User: How does a nanobody grip a surface crowded with tyrosine rings and acidic side chains? My target is a lipocalin family protein from Bacteroidaceae.

Target sequence: MLVCLLALSAGFVSCSDDEEGFDTRLLIGRWELVSYEGYYYTPDGERIPYEEPVYGEYAEFFEDGTVYFDGDNGTWNASGNRLIVNGTEASGAFTVASLTSTELILEVSGRDEYGEYFDRTIFHRVE

Starting nanobody: DVQLQASGGGSVQAGGSLRLSCVASQNIFEYGLVGWYRQVPGSQRERVALIIGGRIRYAGSVEGRFTISRDNAKNSIYLQMNNLKPEDSAVYYCRAQGDDDYWGQGTQVTVSS

Predicted structure:
Amino acid sequence: MLVCLLALSAGFVSCSDDEEGFDTRLLIGRWELVSYEGYYYTPDGERIPYEEPVYGEYAEFFEDGTVYFDGDNGTWNASGNRLIVNGTEASGAFTVASLTSTELILEVSGRDEYGEYFDRTIFHRVE
Amino acid sequence: DVQLQASGGGSVQAGGSLRLSCVASQNIFEYGLVGWYRQVPGSQRERVALIIGGRIRYAGSVEGRFTISRDNAKNSIYLQMNNLKPEDSAVYYCRAQGDDDYWGQGTQVTVSS
Repeated sequence: MLVCLLALSAGFVSCSDDEEGFDTRLLIGRWELVSYEGYYYTPDGERIPYEEPVYGEYAEFFEDGTVYFDGDNGTWNASGNRLIVNGTEASGAFTVASLTSTELILEVSGRDEYGEYFDRTIFHRVE
Repeated sequence: DVQLQASGGGSVQAGGSLRLSCVASQNIFEYGLVGWYRQVPGSQRERVALIIGGRIRYAGSVEGRFTISRDNAKNSIYLQMNNLKPEDSAVYYCRAQGDDDYWGQGTQVTVSS
């Protein structure tokens, strides 16, 4: 296993030859959205948490790169440990923080006019 | 203490529209998670439309039909509900969650076929 780092000033080459993306075969199937949680950081630096249990919403990922989200169709693809979704409700580029036979955890961080944020979306597999 | 007052509910026929309002006694809608939930007796409250910072999320069942908005100058959030269906009938509650969690008393929406 070869791990390389790209350093701008040092000529150090970094290549992430760790192909530990996630196993896309585990992604395939139907998932219930069970929670949406995260944080904002206010302009004064205060961290404001939130957590929202969700009921009755489902996602289904298909081998052909389609995703079905509670009545909406979209597309997905993977790049390393990132899941990229294009669709009206769930579009984004997510870090796959966990993917097991029963659990999928997607994370994203960013910035908007209200500050920096971090979101975590938790799904459980439906049999 | 902080109070949330929801209003604008009522009875309409399927295909109709309603606009809900929620007014806070203080400026509490600017940060955190704010928005609308609904509940049918005997069921869990379910999210309808949320604003989280500058981002909006809708339940799939209402996307394209409902629009949430926020007016911080008036300490208010709104829910425009178009193309209403009988399954939208519920008590609608507004919520503001940050360090504290505030809920309005609810406003009834009834959609008849």

Reply: It has to cover the rings while giving nearby carboxylates polar partners or access to water. All structures and binding outcomes here are computed predictions, not measurements. Numbering runs sequentially along each chain rather than following an antibody scheme, and swaps are always in the binder.

User: The first step is L50I+G53N, in CDR2. L50 rests against target E52, while G53 only grazes target Y40, D112 and Y114.

Reply: Predicted binding is improved, making this the best design so far. I50 keeps little contact with target E52, but N53 lies against target Y40 and Y114 and hydrogen-bonds to the backbone of Y41. Filling that space with an amide probably helps, though neither swap is tested alone.

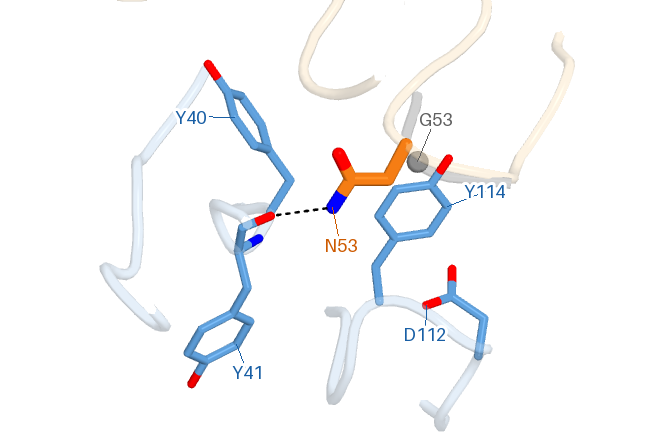
G53N beside target Y40, Y41, D112 and Y114, with the old residue gray, the new one orange and the target blue. Dashes in these pictures mark polar contacts in a single prediction; only those that persist from model to model count as bonds in the text.

User: Building on that, what about G32W+R55M? G32 in CDR1 brushes target Y40; R55 in CDR2 forms salt bridges with target D112 and D119 and leans on Y117.

Reply: Predicted affinity is far lower, so both are dropped. No reliable pose emerges. Methionine cannot form those salt bridges, and tryptophan may crowd the loop.

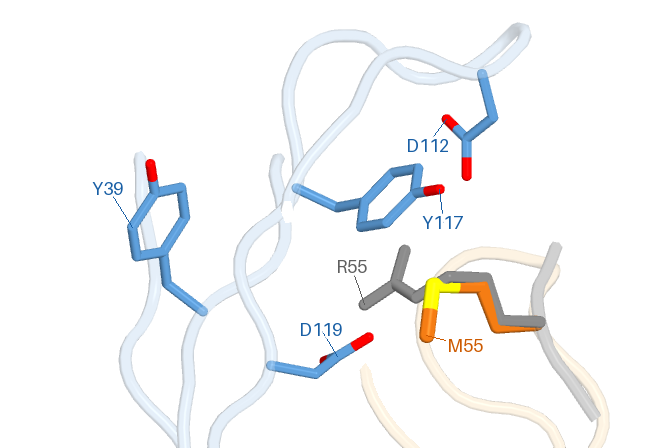
R55M overlaid on the earlier pose, near target D112, Y117 and D119.

User: And N53F+R55H? These replace the amide bonded to target Y41 and the arginine bridging target D112 and D119.

Reply: The calculation strongly disfavors the pair and settles on no placement. Phenylalanine lacks a hydrogen-bonding side chain, and histidine is shorter than arginine and mostly neutral, so either could be responsible.

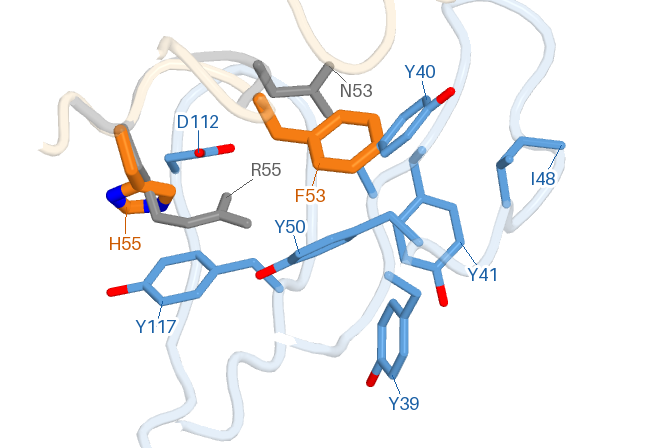
N53F+R55H overlaid on the earlier pose, near target Y40, Y41, D112 and Y117.

User: Next is L33E+R57T. L33 in CDR1 touches target Y50 and E52, and R57 in CDR2 lies against target Y36.

Reply: This is expected to be a much weaker binder, with no dependable pose. Glutamate may be repelled by target E52, while threonine may fall short of Y36.

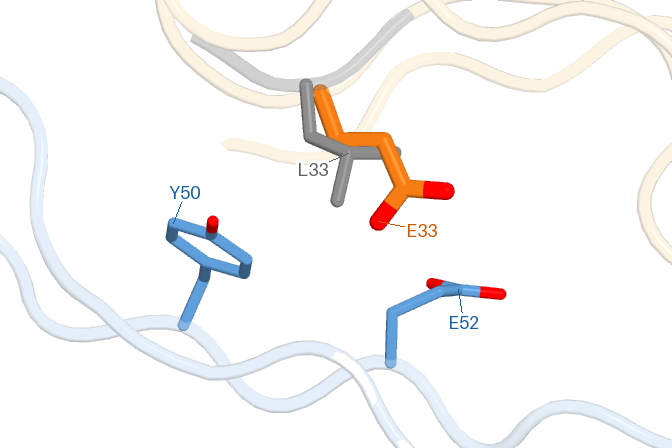
L33E overlaid on the earlier pose, beside target Y50 and E52.

User: What does I52L+R95Y do? I52 in CDR2 contacts target Y40 and Y50; R95 in CDR3 forms a salt bridge with target E52.

Reply: Predicted binding is stronger, and this becomes the best design so far. L52 touches the same rings, while Y95 finds no consistent partner. The binder's R47 now pairs with target E52, and N53 gains a hydrogen bond to target D112, although R55 loses its bridge to that aspartate. The new pairings may compensate for the losses, but neither swap can be credited separately.

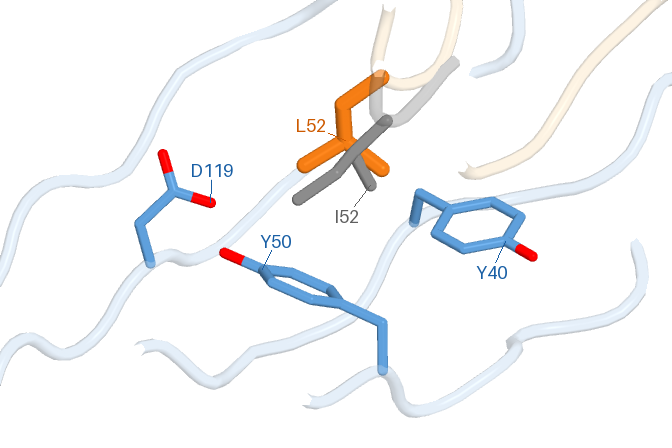
I52L with target Y40, Y50 and D119.

User: From there, what about G54D alone? This CDR2 glycine has no lasting contact with the target.

Reply: Predicted affinity is higher, so D54 joins the best design so far. It sits against target D112 and E113 and hydrogen-bonds to the backbone of E113. Elsewhere, binder Q97 bonds to the backbone of target P49, and binder W103 meets target P53. The added contacts seem to outweigh repulsion among the three acids.

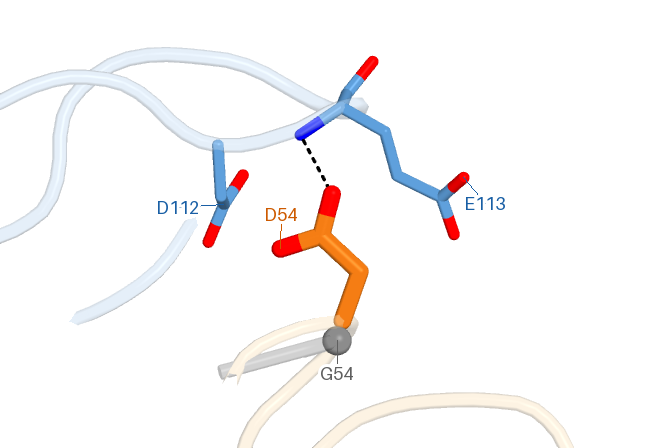
G54D beside target D112 and E113.

User: With D54 in place, consider Y31G+Q97N. Y31 in CDR1 covers target T42, P43 and Y114; Q97 in CDR3 touches target Y50 and bonds to the P49 backbone.

Reply: Predicted binding is sharply reduced, and the pose is uncertain. Glycine removes a broad ring contact, and the shorter asparagine may not reach the target backbone.

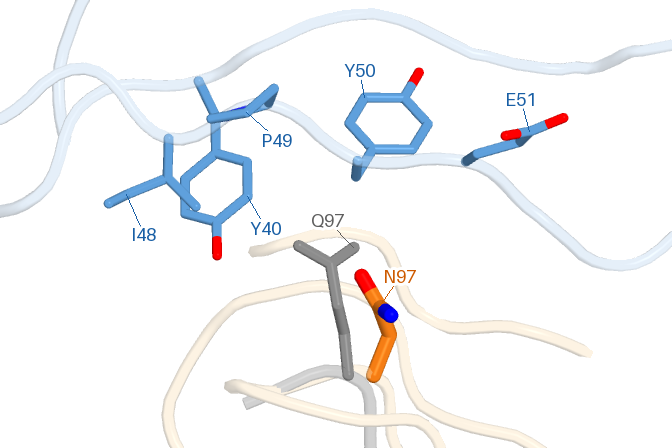
Q97N near target P49, Y50 and E51.

User: How about L52P+N53F? L52 lies on target Y40 and Y50; N53 contacts target Y40 and Y114 and bonds to Y41 and D112.

Reply: Predicted affinity drops steeply. The binder shifts: P52 still meets both rings, but F53 has no stable contact, and binder Y31 leaves its three partners. Losing the amide's bonds, or reshaping the loop with proline, could explain the move.

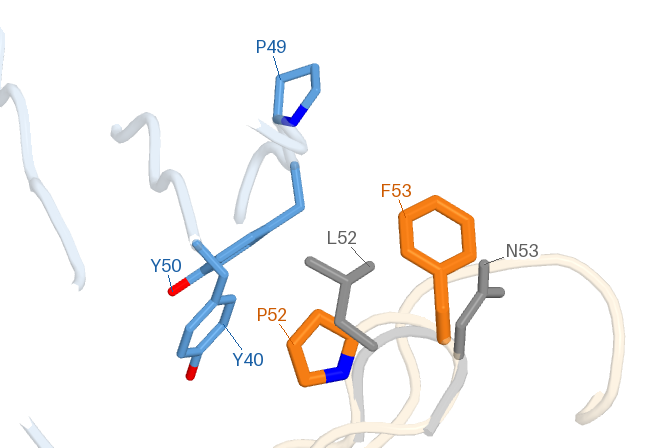
L52P+N53F near target Y40, P49 and Y50, with the old binder overlaid on the new pose.

User: Y31F+L33I is chemically conservative. Y31 covers target T42, P43 and Y114, and L33 now touches target E52.

Reply: Predicted binding is much weaker. F31 keeps all three partners, and I33 touches target Y50 as well as E52, so these contacts don't explain the result. Binder Q97 does lose its hold on target P49 and Y50, which may contribute.

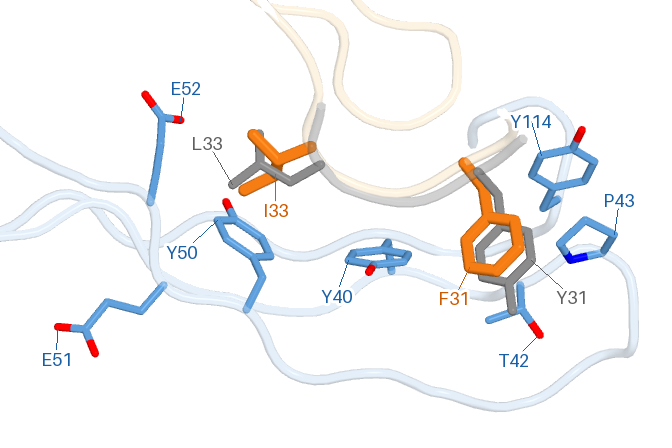
Y31F+L33I among target T42, P43, Y50, E52 and Y114.

User: And Y31F+R55S? Y31 has those same partners, while R55 leans on target Y117 and pairs with D119.

Reply: This variant is heavily disfavored by the calculation and has no trustworthy pose. Serine has neither arginine's reach nor its charge, though the missing tyrosine hydroxyl could also matter.

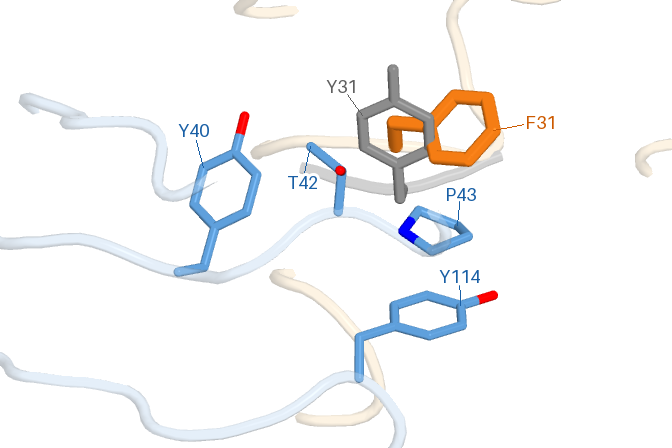
Y31F overlaid on the earlier pose, near target T42, P43 and Y114.

User: What about N53K+R57Y? N53 bonds to target Y41 and D112; R57 now hydrogen-bonds to target Y36 and forms a salt bridge with D70.

Reply: Expect a far weaker binder, according to the prediction. Its placement is unresolved. Lysine's charge looks suitable near target D112, but its length may not fit where the amide does, and tyrosine gives up the salt bridge.

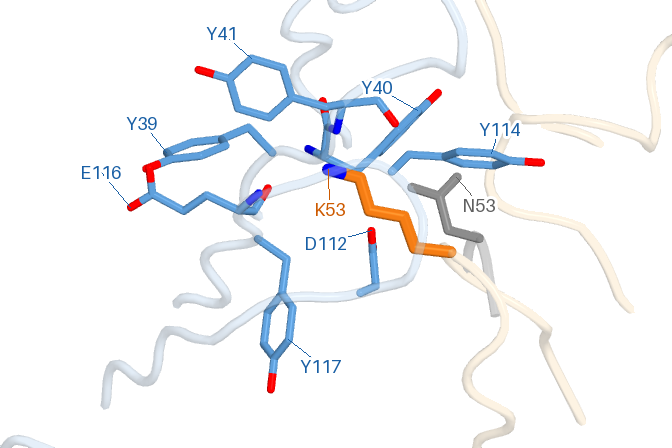
N53K overlaid on the earlier pose, near target Y40, Y41, D112 and Y114.

User: Then L52Y+R55I? L52 contacts target Y40 and Y50, and R55 contacts target Y117 and D119.

Reply: Predicted binding is greatly reduced, without a credible pose. Tyrosine may be too bulky against the two rings, and isoleucine offers the aspartate no charge.

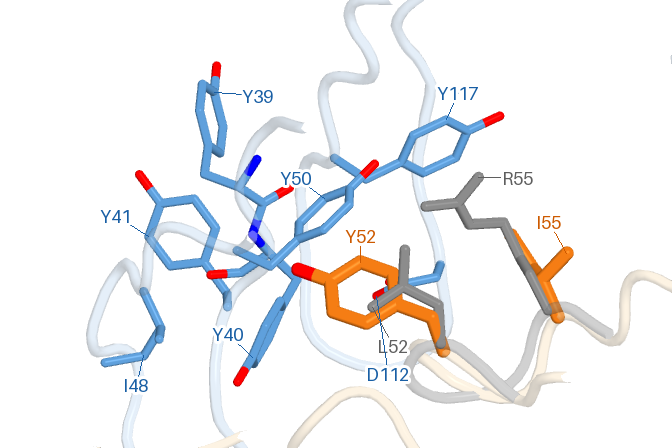
L52Y+R55I overlaid on the earlier pose, near target Y40, Y50 and Y117.

User: How does L33E+Y58F fare? L33 touches target E52, and the backbone of Y58 in CDR2 bonds to target E89.

Reply: Predicted affinity is much lower, and no clear pose forms. Phenylalanine could in principle keep a backbone bond, so suspicion falls on glutamate beside target E52, although that swap is not isolated.

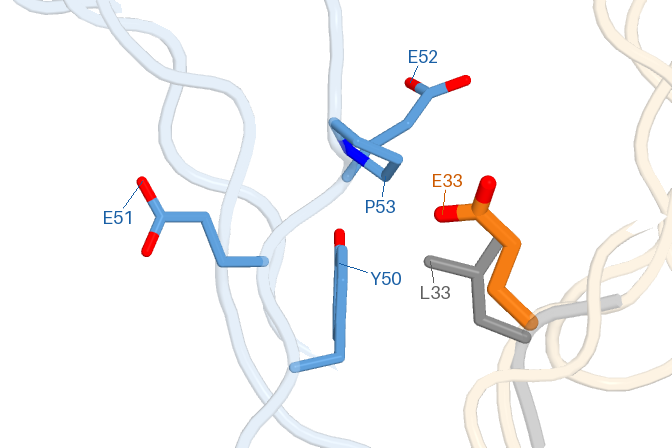
L33E overlaid on the earlier pose, near target Y50, E52 and P53.

User: What happens with N53A+Y95P? N53 bonds to target Y41 and D112, and Y95 rests on target P53 in the best design so far.

Reply: The calculation disfavors it by a wide margin and leaves the pose in doubt. Alanine cannot make the amide's bonds, and proline may distort the base of CDR3.

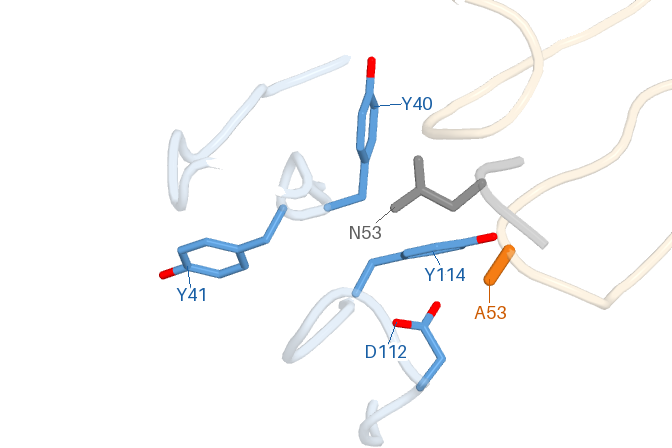
N53A near target Y40, Y41, D112 and Y114.

User: And G32Y+R55S? G32 just skims target Y40, while R55 holds target Y117 and D119.

Reply: Predicted binding is far weaker. The binder adopts a different pose, with Y32 against target Y40 and Y114 and S55 without a steady partner. The new ring contacts apparently do not make up for the rearrangement and the lost salt bridge.

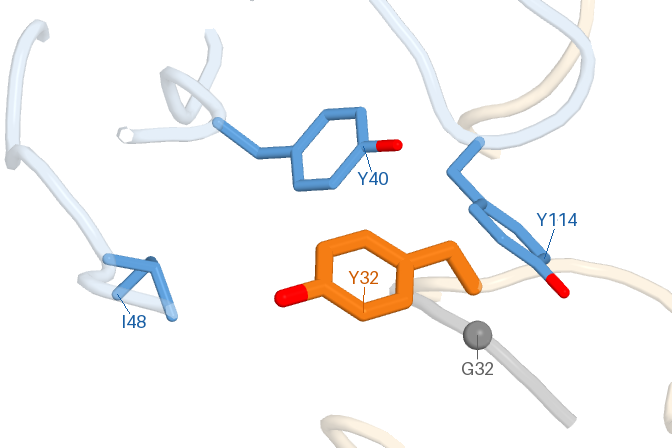
G32Y near target Y40, I48 and Y114, with the old binder overlaid on the new pose.

User: What about I56T+Y95W? I56 in CDR2 makes slight contact with target E89, and Y95 sits on target P53.

Reply: This is expected to be a considerably weaker binder, with no reliable placement. Tryptophan may be too large here, or threonine may support the loop less well; the contacts don't settle it.

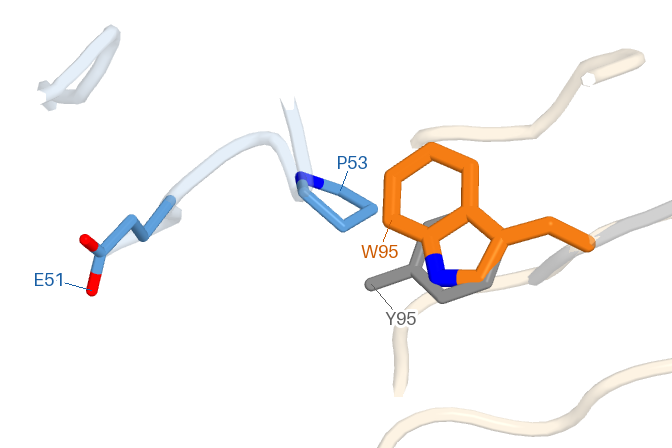
Y95W overlaid on the earlier pose, near target E51 and P53.

User: Which design is best overall?

Reply: The one carrying L50I+I52L+G53N+G54D+R95Y. Its predicted binding is far stronger than the starting nanobody's, and its interface is modelled with confidence.

Final sequence: DVQLQASGGGSVQAGGSLRLSCVASQNIFEYGLVGWYRQVPGSQRERVAIILNDRIRYAGSVEGRFTISRDNAKNSIYLQMNNLKPEDSAVYYCYAQGDDDYWGQGTQVTVSS

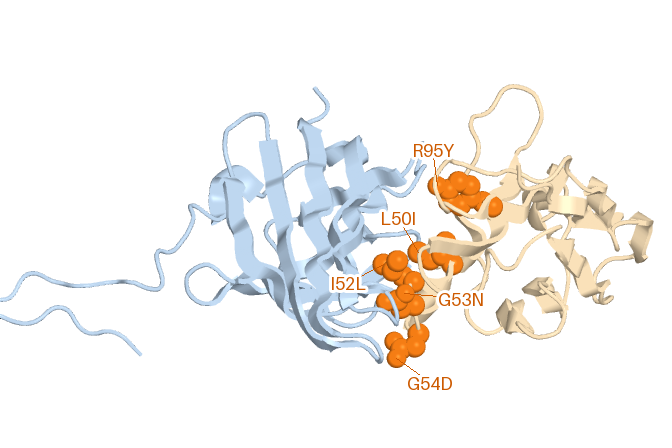
The final complex, with the target pale blue, the binder pale orange and side chains that differ from the start as orange spheres.

User: So what does this target want from a binder?

Reply: The predictions favor a closely fitted CDR2. That means a medium-sized aliphatic residue at 52 against target Y40 and Y50, a small amide at 53 bonding to target Y41 and D112, and aspartate at 54 reaching the backbone of target E113. Arginines at binder positions 47, 55 and 57 meet the target's acids: the first pairs with E52, E57 and D70, the second with D119, and the third with D70.

Around these, the favored design has Y31 over target T42, P43 and Y114, L33 and Y37 beside target E52, Y95 and W103 on target P53, and Q97 bonded to the backbone of target P49.

The calculations argue against replacing binder Y31, N53 or R55, putting a large ring at 32, or placing an acid at 33. Those warnings all come from paired swaps, so individual blame is uncertain. Only G54D is isolated, and it suggests that even on an acidic surface, a residue's fit and backbone hydrogen bonding can count for more than its charge.